# Designing a minibinder against an antigenic cell wall galactomannoprotein

The target was an antigenic cell wall galactomannoprotein from Agaricineae, possibly a single domain of it.

Target sequence: MVHITPFFLLSIATGISLATPTERTVPQVLADINVVSTRVTSLDNAITAFPLTGGSLVAALGIHTSAGTVITSLKAATGNATGPVDEIDGNSILNAVQAFEPTIQHALAEIVVKKPAFVALPVGGLPLLILQDLRFLKGNTTEFSSALIENAPESLIPAATALQNGILESFDTAISAYT

Starting binder: SDEIEEMEEGLKELKKLLKIMAKIEKNGGVITEKMVKAFIKLYDKIMEIDSEEAVKAKEELIEEIEKAIEKNQ

Folding the sequences together gives this model.
Amino acid sequence: MVHITPFFLLSIATGISLATPTERTVPQVLADINVVSTRVTSLDNAITAFPLTGGSLVAALGIHTSAGTVITSLKAATGNATGPVDEIDGNSILNAVQAFEPTIQHALAEIVVKKPAFVALPVGGLPLLILQDLRFLKGNTTEFSSALIENAPESLIPAATALQNGILESFDTAISAYT
Amino acid sequence: SDEIEEMEEGLKELKKLLKIMAKIEKNGGVITEKMVKAFIKLYDKIMEIDSEEAVKAKEELIEEIEKAIEKNQ
């Protein structure tokens, strides 16, 4: 690492290149998925805990900030999903995403259920803020999952594509409810 | 460097605003729309800063927000 800090990180990518061997890329992608999963779980918990009546404005802002943490983790994960993976590693990645997909689905269903709770708050614009969050979450989920599919072995593309489509349909349902 | 200094000043202001808002709600007072909009604007601007130097500060901010929500309940 040397030294005229942000500019020289790109110059010194010879030993720290983002074009890493497949083996180093896969552990990082799995770690990134774990971060995404943890943050989606926190977001789902925050939405679930939000009451239908008498909700806290601080807690509603917490849902927005929690969505932001998921977005940031998706962008980081996309940046690391850069090399082809073999069938064993591809199955590990697919299984990791499948493991927390029910949490994604629950959060998207729950944010629809909670729309009246946000409309009832004494501050306008919260439903529009949530719609914006949903659109950014969908966009970043699309980018991450597409990067994974692009690098997936041919045998796993159908399953990975079906998983992506199911998640994106649930995003579309939630976005439609807030449009 | 100027971007990081602005971030650090903004973080300080945001943490102060969060503490005020959480205290108002805990005591049954009124959080104004102006406070909510100021929080959102400042938070979103800070989170848009794409710098390795900012990563730890952003994570600490998020943790403080989560703690404030928990203590308010």
């Amino acid at each position: 690492m040397v030294h005229i800090t942000p500019f020289f990180l790109l110059s010194i990518a010879t030993g720290i290149s983002l074009a890493t061997p497949t083996e180093r890329t896969v552990p990082q992608v799995l770690a990134d998925i774990n971060v995404v999963s943890t943050r989606v779980t926190s977001l789902d918990n925050a939405i679930t805990a939000f009451p239908l009546t008498g909700g806290s404005l601080v807690a509603a802002l917490g849902i927005h900030t929690s969505a932001g943490t998921v977005i940031t983790s998706l962008k980081a994960a996309t940046g690391n999903a850069t090399g082809p993976v073999d069938e064993i590693d591809g199955n590990s990645i697919l299984n990791a995403v499948q493991a927390f997909e029910p949490t994604i689905q629950h959060a998207l269903a729950e944010i629809v259920v909670k729309k009246p709770a946000f409309v009832a708050l004494p501050v306008g614009g919260l439903p529009l803020l949530i719609l914006q969050d949903l659109r950014f979450l969908k966009g970043n989920t699309t980018e991450f999952s597409s990067a994974l599919i692009e690098n997936a072995p041919e045998s796993l593309i159908p399953a990975a594509t079906a998983l992506q489509n199911g998640i994106l349909e649930s995003f579309d349902t939630a976005i439609s409810a807030y449009t | 460097s100027d971007e990081i200094e602005e971030m650090e000043e903004g973080l300080k202001e945001l943490k102060k605003l969060l503490k005020i808002m959480a205290k108002i709600e805990k005591n049954g007072g009124v959080i104004t729309e102006k406070m909510v909009k100021a929080f959102i604007k400042l938070y979103d601007k800070i989170m848009e800063i794409d710098s390795e130097e900012a990563v730890k500060a952003k994570e600490e901010l998020i943790e403080e927000i989560e703690k404030a929500i928990e203590k308010n309940q």

Every structure and binding outcome described here was computed, and none was measured.

## I62V and E70K

Compared with the starting design, the I62V/E70K candidate was predicted to bind far better. In the binder's third helix, Ile62 had rested against target Thr69, whereas the shorter valine met Thr65. Position 70 made no lasting contact as either glutamate or lysine. Elsewhere, binder Lys58 gained a hydrogen bond to target Thr72 and binder Ile65 reached target Gly62, while binder Ile69 lost target Val58.

The smaller side chain may have let the helix settle closer, although the charge reversal could also have contributed. Both mutations were kept, and this became the working design.

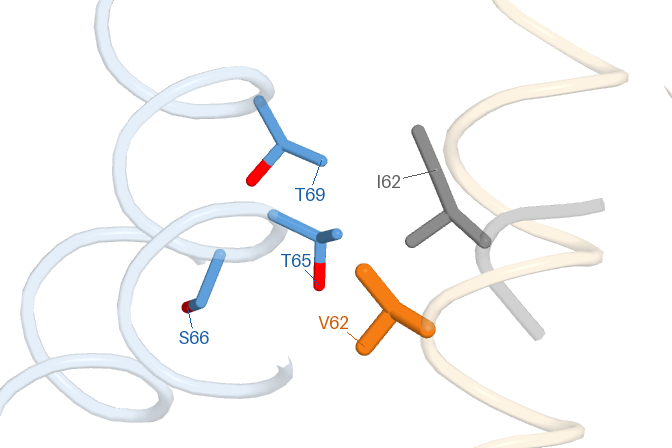
I62V beside target Thr65, Ser66 and Thr69, with the old side chain in gray, the new one in orange and target residues in blue. The close-ups each come from a single predicted structure, whose polar contacts are dashed; the text counts only contacts that most of the models share.

## E25Q and D44E

With E25Q and D44E, predicted affinity fell sharply. Glu25, in the binder's first helix, had lain against target Ser56, Leu57 and Val58, hydrogen bonding to Ser56 and the backbone of Leu57. Asp44, in the second helix, had only grazed target His64.

The candidate could not be placed reliably on the target. Ser56 leads into a target helix, where exposed backbone amides tend to welcome a carboxylate, so neutral glutamine may have been a poor substitute. D44E could have shared the blame.

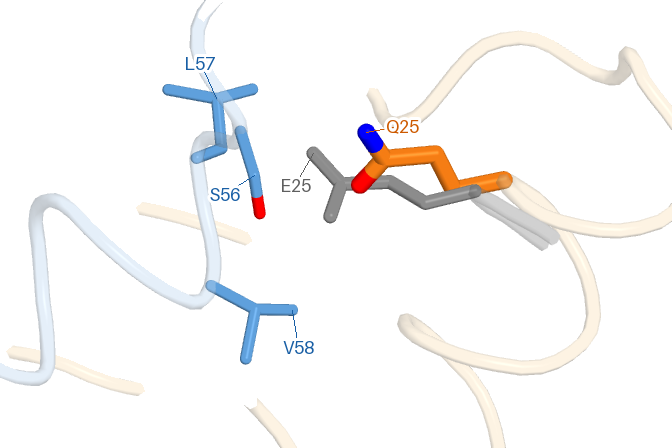
E25Q near target Ser56, Leu57 and Val58, with the variant laid onto the earlier design's pose.

## E25I

E25I in the binder was predicted to make a far poorer partner than the working design. An isoleucine side chain cannot hydrogen bond, and the glutamate's contacts with target Ser56, Leu57 and Val58 disappeared. The binder adopted a different pose, with Ile25 against target Pro122. This lone mutation suggested that Glu25 helped fix the binder's orientation.

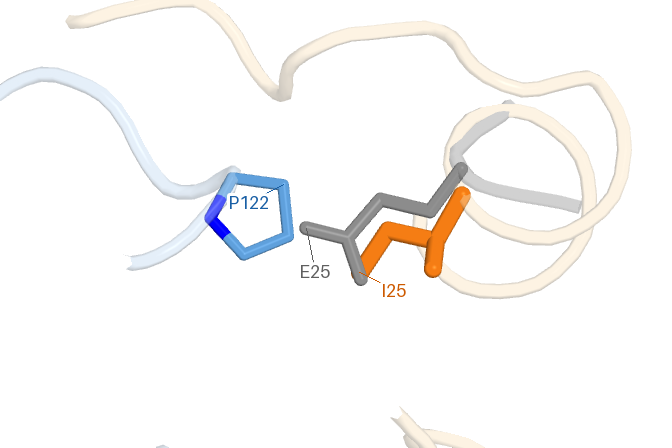
E25I and target Pro122, with the old binder laid onto the new pose.

## Y43D and V62P

Set against the working design, Y43D with V62P was judged a weaker binder in the prediction. Tyr43, in the binder's second helix, had covered target His64 and Thr65 and hydrogen bonded to the Thr65 backbone. The much smaller aspartate kept only His64, and Pro62 lost the valine's contact with Thr65.

The pose shifted, separating binder Glu33 from target Val123 and binder Phe39 from Thr65. Both mutations removed cover from that threonine, and proline may also have strained the third helix.

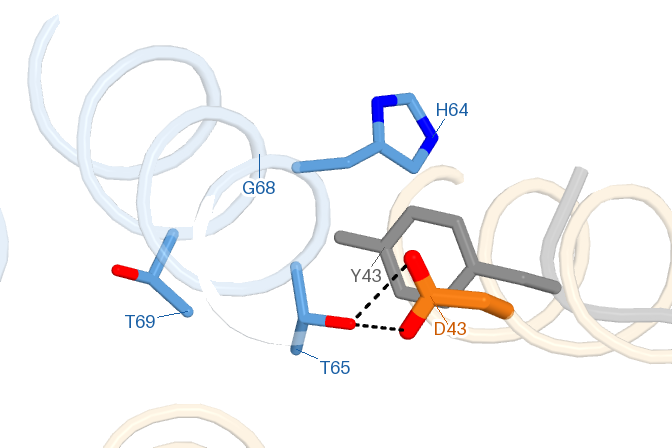
Y43D beside target His64, Thr65, Gly68 and Thr69.

## F39M and V55A

The computed affinity of the F39M/V55A candidate dropped steeply. Phe39, in the binder's second helix, had sat against target Leu61 and Thr65, while Val55, in the third, only brushed target Arg39 and Thr72.

No dependable complex emerged. Flexible methionine may have failed to replace the broad, rigid ring, though trimming Val55 might also have loosened the binder's own packing.

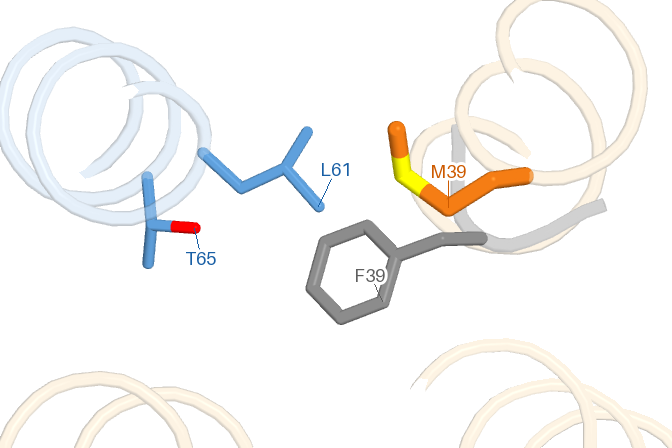
F39M beside target Leu61 and Thr65.

## E25P

With E25P, the binder was expected to be a much weaker partner than the working design. The prediction gave no trustworthy pose. Proline cannot supply the glutamate's hydrogen bonds to target Ser56 and the Leu57 backbone, and it may have distorted the first helix too. Like isoleucine, it pointed to a need for that polar anchor.

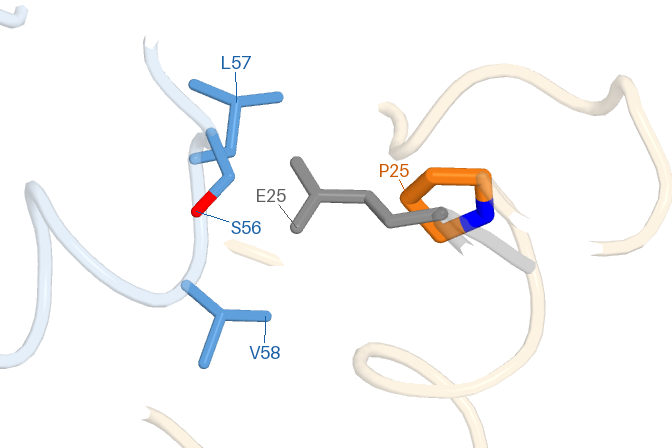
E25P beside target Ser56, Leu57 and Val58.

## I20K and V62I

The I20K/V62I candidate was weighed against the working design, and its modelled binding was far worse. Position 20, in the binder's first helix, had no persistent target contact before or after. The restored Ile62 kept target Thr65 and reached Thr69 as well.

That added contact did not explain the decline. Extra bulk at 62 would fit the earlier gain with valine, but replacing hydrophobic Ile20 with a charge could equally have unsettled the binder's fold.

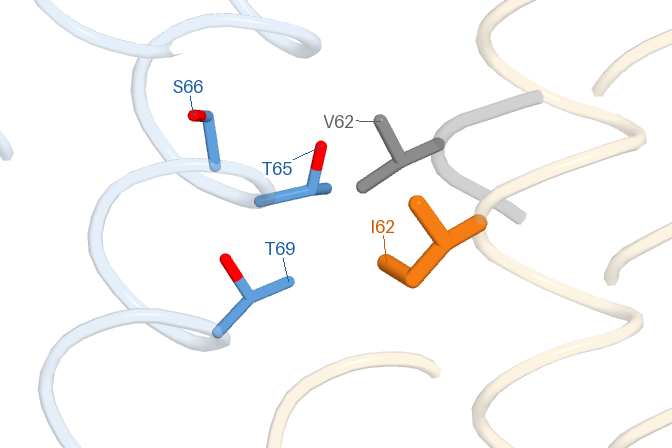
V62I beside target Thr65, Ser66 and Thr69.

## E25D and E59K

Affinity was predicted to decrease greatly with E25D and E59K. Binder Glu59, in the third helix, had lain against target Arg39 and formed a salt bridge with it, so lysine would bring like charges together. Aspartate at 25 kept the charge but was one methylene shorter, perhaps too short for the bonds to target Ser56 and Leu57. The binding mode was unresolved, and either mutation could have been responsible.

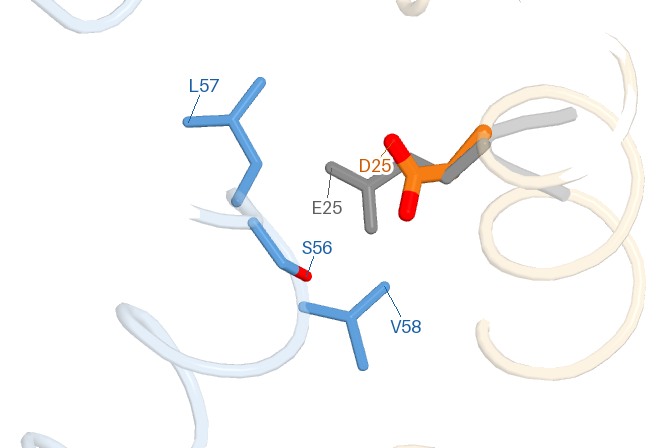
E25D near target Ser56, Leu57 and Val58, with the variant laid onto the earlier design's pose.

## L18K

A binder carrying L18K was predicted to be far poorer than the working design. Leu18, in the first helix, had made only glancing contact with target Val58, yet the lysine candidate had no convincing placement. So slight a contact hardly accounted for this. The leucine may have supported the binder's hydrophobic core, where a charge would be costly.

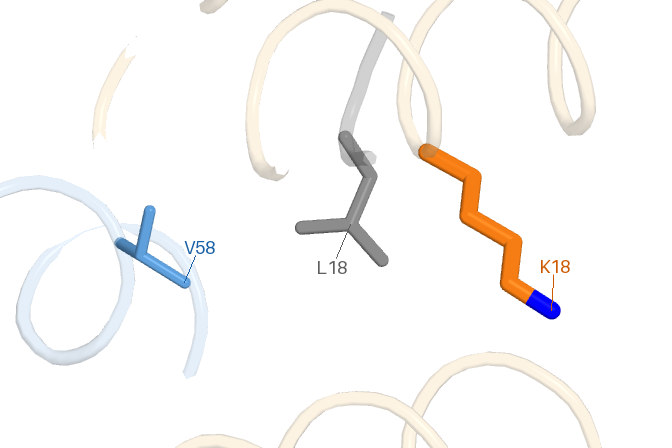
L18K near target Val58, with the variant laid onto the earlier design's pose.

## E25D and I69L

Relative to the working design, E25D with I69L was computed to bind much more weakly. Ile69, in the binder's third helix, had touched target Ala59, and leucine offered the same volume with different branching. Again the pose was uncertain. Aspartate had now accompanied a large loss with different partners, strengthening the suspicion that position 25 needed glutamate's reach toward target Ser56 and Leu57, without isolating that effect.

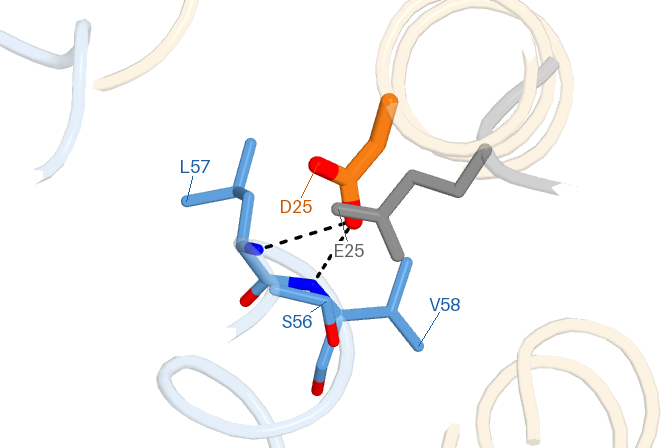
E25D beside target Ser56, Leu57 and Val58.

## E66K

The E66K candidate's predicted affinity increased. Glu66, in the binder's third helix, had made no consistent contact, whereas lysine formed a hydrogen bond to target Ser42. Its long side chain ends in a donor suited to a serine hydroxyl, which plausibly explained the gain. E66K joined the working design.

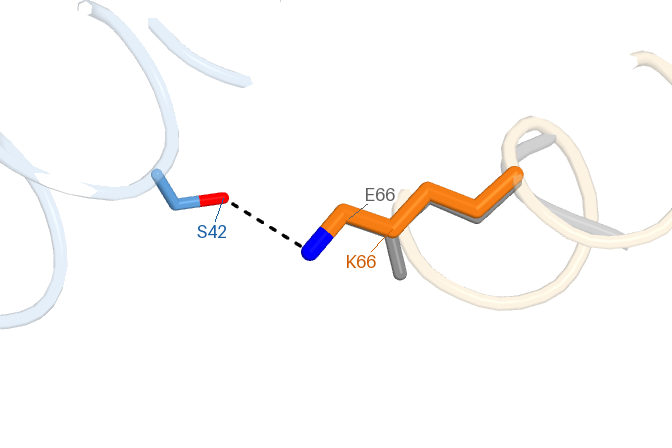
E66K beside target Ser42.

## Y43K and I69L

Y43K and I69L together were expected to make a poorer binder than the updated working design. Binder Lys43 lay against target His64 and hydrogen bonded to it, but lost the tyrosine's contacts with Thr65. Binder Leu69 kept target Ala59 and added Val58.

Binder Val36 also reached target Leu57, and binder Met47 met target Thr65 and Thr69. However, binder Phe39, Ile40 and Lys58 lost target Thr65, Leu61 and Thr72, respectively. The new contacts apparently could not compensate for those disrupted around the missing ring, though I69L's share was unknown.

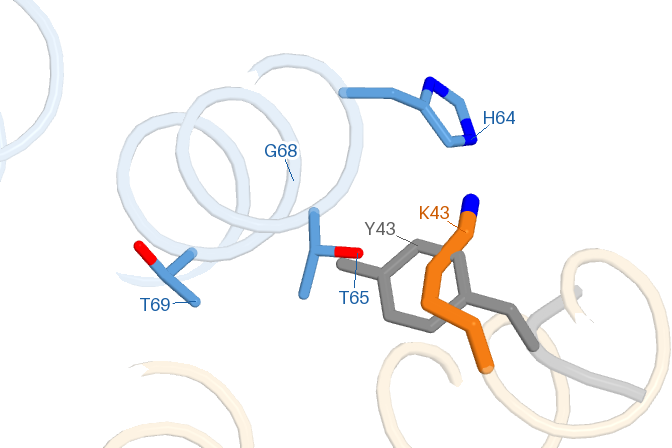
Y43K beside target His64, Thr65, Gly68 and Thr69.

## V62L

When V62L was compared with the working design, its binding was predicted to be worse. Leucine kept target Thr65 and added Ser66, and the binder's neighbouring Leu61 also reached Thr65. Meanwhile, binder Phe39 lost Thr65 and binder Ile40 lost target Leu61.

The larger side chain seemed to improve local contact at the expense of the second helix. As a lone mutation, it gave the cleanest evidence that valine's compact shape suited this position.

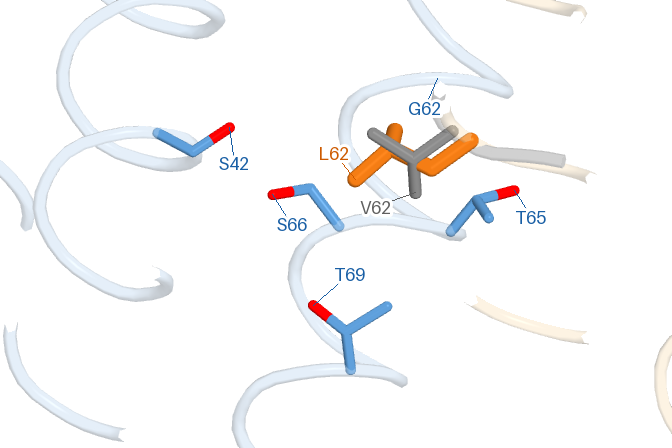
V62L beside target Ser42, Gly62, Thr65, Ser66 and Thr69.

## I31M and Y43K

Modelled affinity declined severely with I31M and Y43K. Ile31, in the loop between the binder's first and second helices, had leaned against target Leu57, and Tyr43 had held target His64 and Thr65. No reliable arrangement was found. Lysine at 43 had accompanied a milder loss before, so flexible methionine may have added to the damage, but the differing partner mutations left that unsettled.

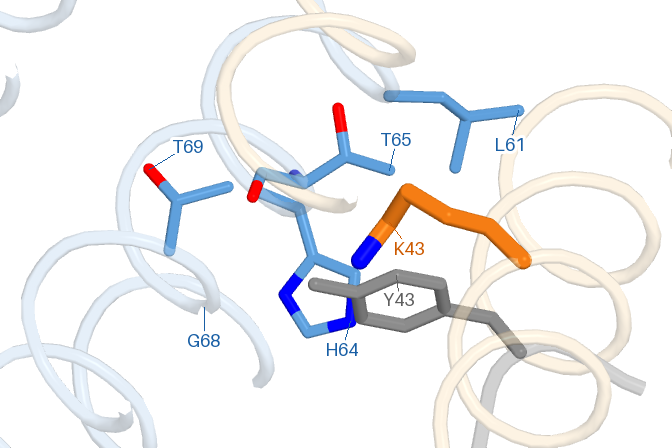
Y43K near target Leu61, His64, Thr65, Gly68 and Thr69, with the variant laid onto the earlier design's pose.

## M47R

With M47R, the binder was predicted to be on par with the working design. Met47, in the second helix, had rested on target Gly68. Arginine extended to target Ile71, Gln132 and Phe136, hydrogen bonding to Gln132 and forming a salt bridge with Asp133.

The pose shifted, bringing binder Ile4 against target Lys75 and Ala76, and binder Met7 against Gly68. Binder Glu25, however, lost its packing against target Ser56 and Leu57 and its bond to the Leu57 backbone. Gains at one end appeared to cancel losses at the other, and the mutation was not kept.

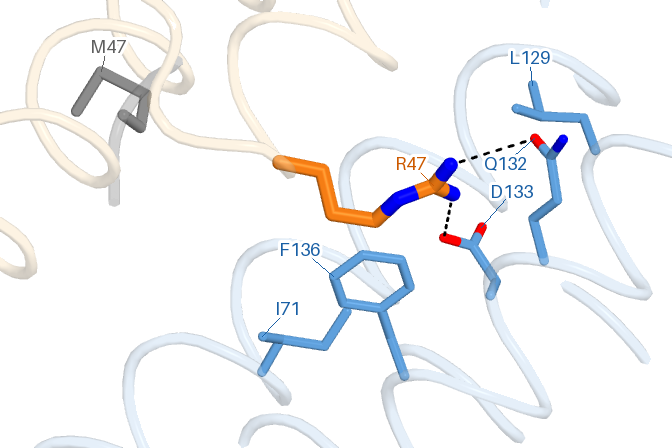
M47R with target Ile71, Leu129, Gln132, Asp133 and Phe136, the old binder laid onto the new pose.

## V30N and I31P

The V30N/I31P candidate was judged against the working design, and its predicted binding was better. Both binder loop positions kept their partners, Asn30 against target Pro122 and Pro31 against target Leu57. Binder Val36 gained contact with Leu57, while Glu25 stopped packing against that residue but retained the backbone hydrogen bond.

Proline may have stiffened the loop while preserving a nonpolar contact, and asparagine often suits turns. Their contributions could not be separated, and both entered the working design.

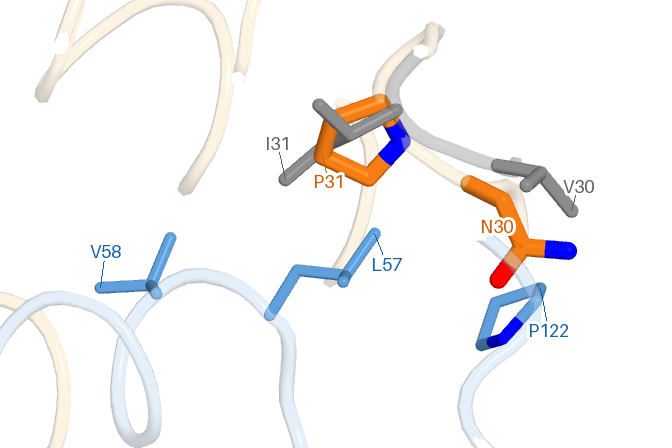
I31P and V30N beside target Leu57, Val58 and Pro122.

## L18Y and I69L

The expected affinity of the L18Y/I69L candidate was much lower. Binder Leu18 had by now settled against target Val58, with binder Ile69 against the adjacent Ala59. The candidate's position on the target was poorly defined. Tyrosine may have been too bulky and polar for a site that had also disfavored lysine, though I69L, never tested alone, could have contributed.

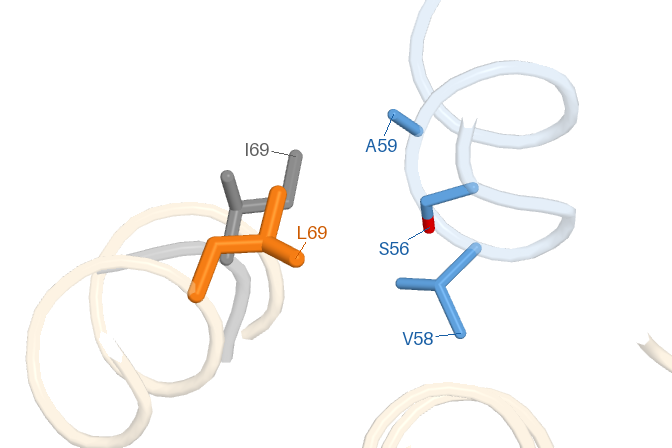
I69L near target Ser56, Val58 and Ala59, with the variant laid onto the earlier design's pose.

## V62P and I69M

With V62P and I69M, the binder was predicted to bind far more weakly than the working design. Val62 and Ile69 had held the third helix against target Thr65 and Ala59, and no credible complex was obtained with their replacements. Proline lacks the amide hydrogen needed within a helix and may have kinked it, while methionine may have fitted less snugly. Neither effect was isolated.

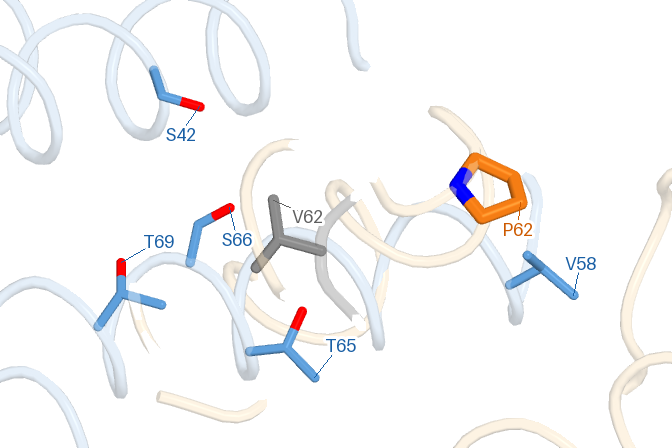
V62P near target Ser42, Val58, Thr65, Ser66 and Thr69, with the variant laid onto the earlier design's pose.

## The final design

The best design overall carried V30N, I31P, I62V, E66K and E70K. It was predicted to bind far better than the starting design, with a confidently modelled interface.

Final binder: SDEIEEMEEGLKELKKLLKIMAKIEKNGGNPTEKMVKAFIKLYDKIMEIDSEEAVKAKEELVEEIKKAIKKNQ

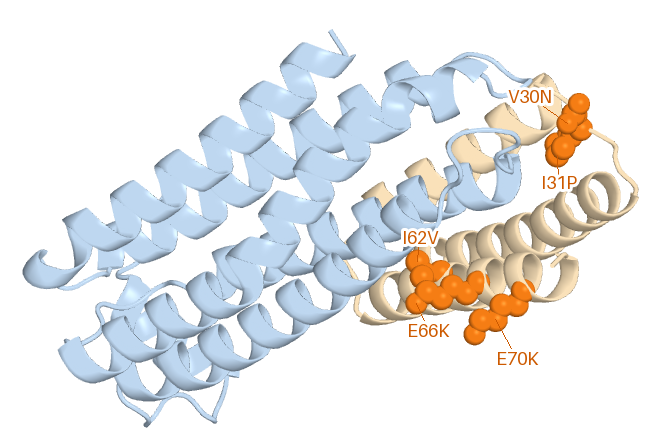
The whole final complex, with the target in pale blue, the binder in pale orange and side chains that differ from the start as orange spheres.

## What this target wants from a binder

The predictions favored glutamate at binder position 25, bonded to target Ser56 and the Leu57 backbone. Every candidate replacing it fared far worse, although only isoleucine and proline were tested alone.

Along the target helix from Leu57 to Thr65, they favored closely fitted, largely nonpolar side chains. Binder Phe39 and Tyr43 supplied rings over Leu61, His64 and Thr65, alongside compact Val62 and supported by Met21, Ile40 and Ile65. Binder Leu18 and Ile69 covered target Val58 and Ala59, while the loop with Asn30 and Pro31, together with Glu33 and Val36, engaged target Leu57, Pro122 and Val123.

Around this patch, the favored design used long charged side chains: binder Lys66 for target Ser42, Lys58 for Thr72 and Glu59 for Arg39. Only Lys66 was tested on its own.

The predictions argued against lysine at binder position 18, extra bulk at 62 and proline within the contacting helices. With less certainty, they discouraged removing the rings at 39 and 43 or reversing the charge at 59. New contacts brought no predicted benefit when they cost the binder its hold around target Ser56 or Thr65.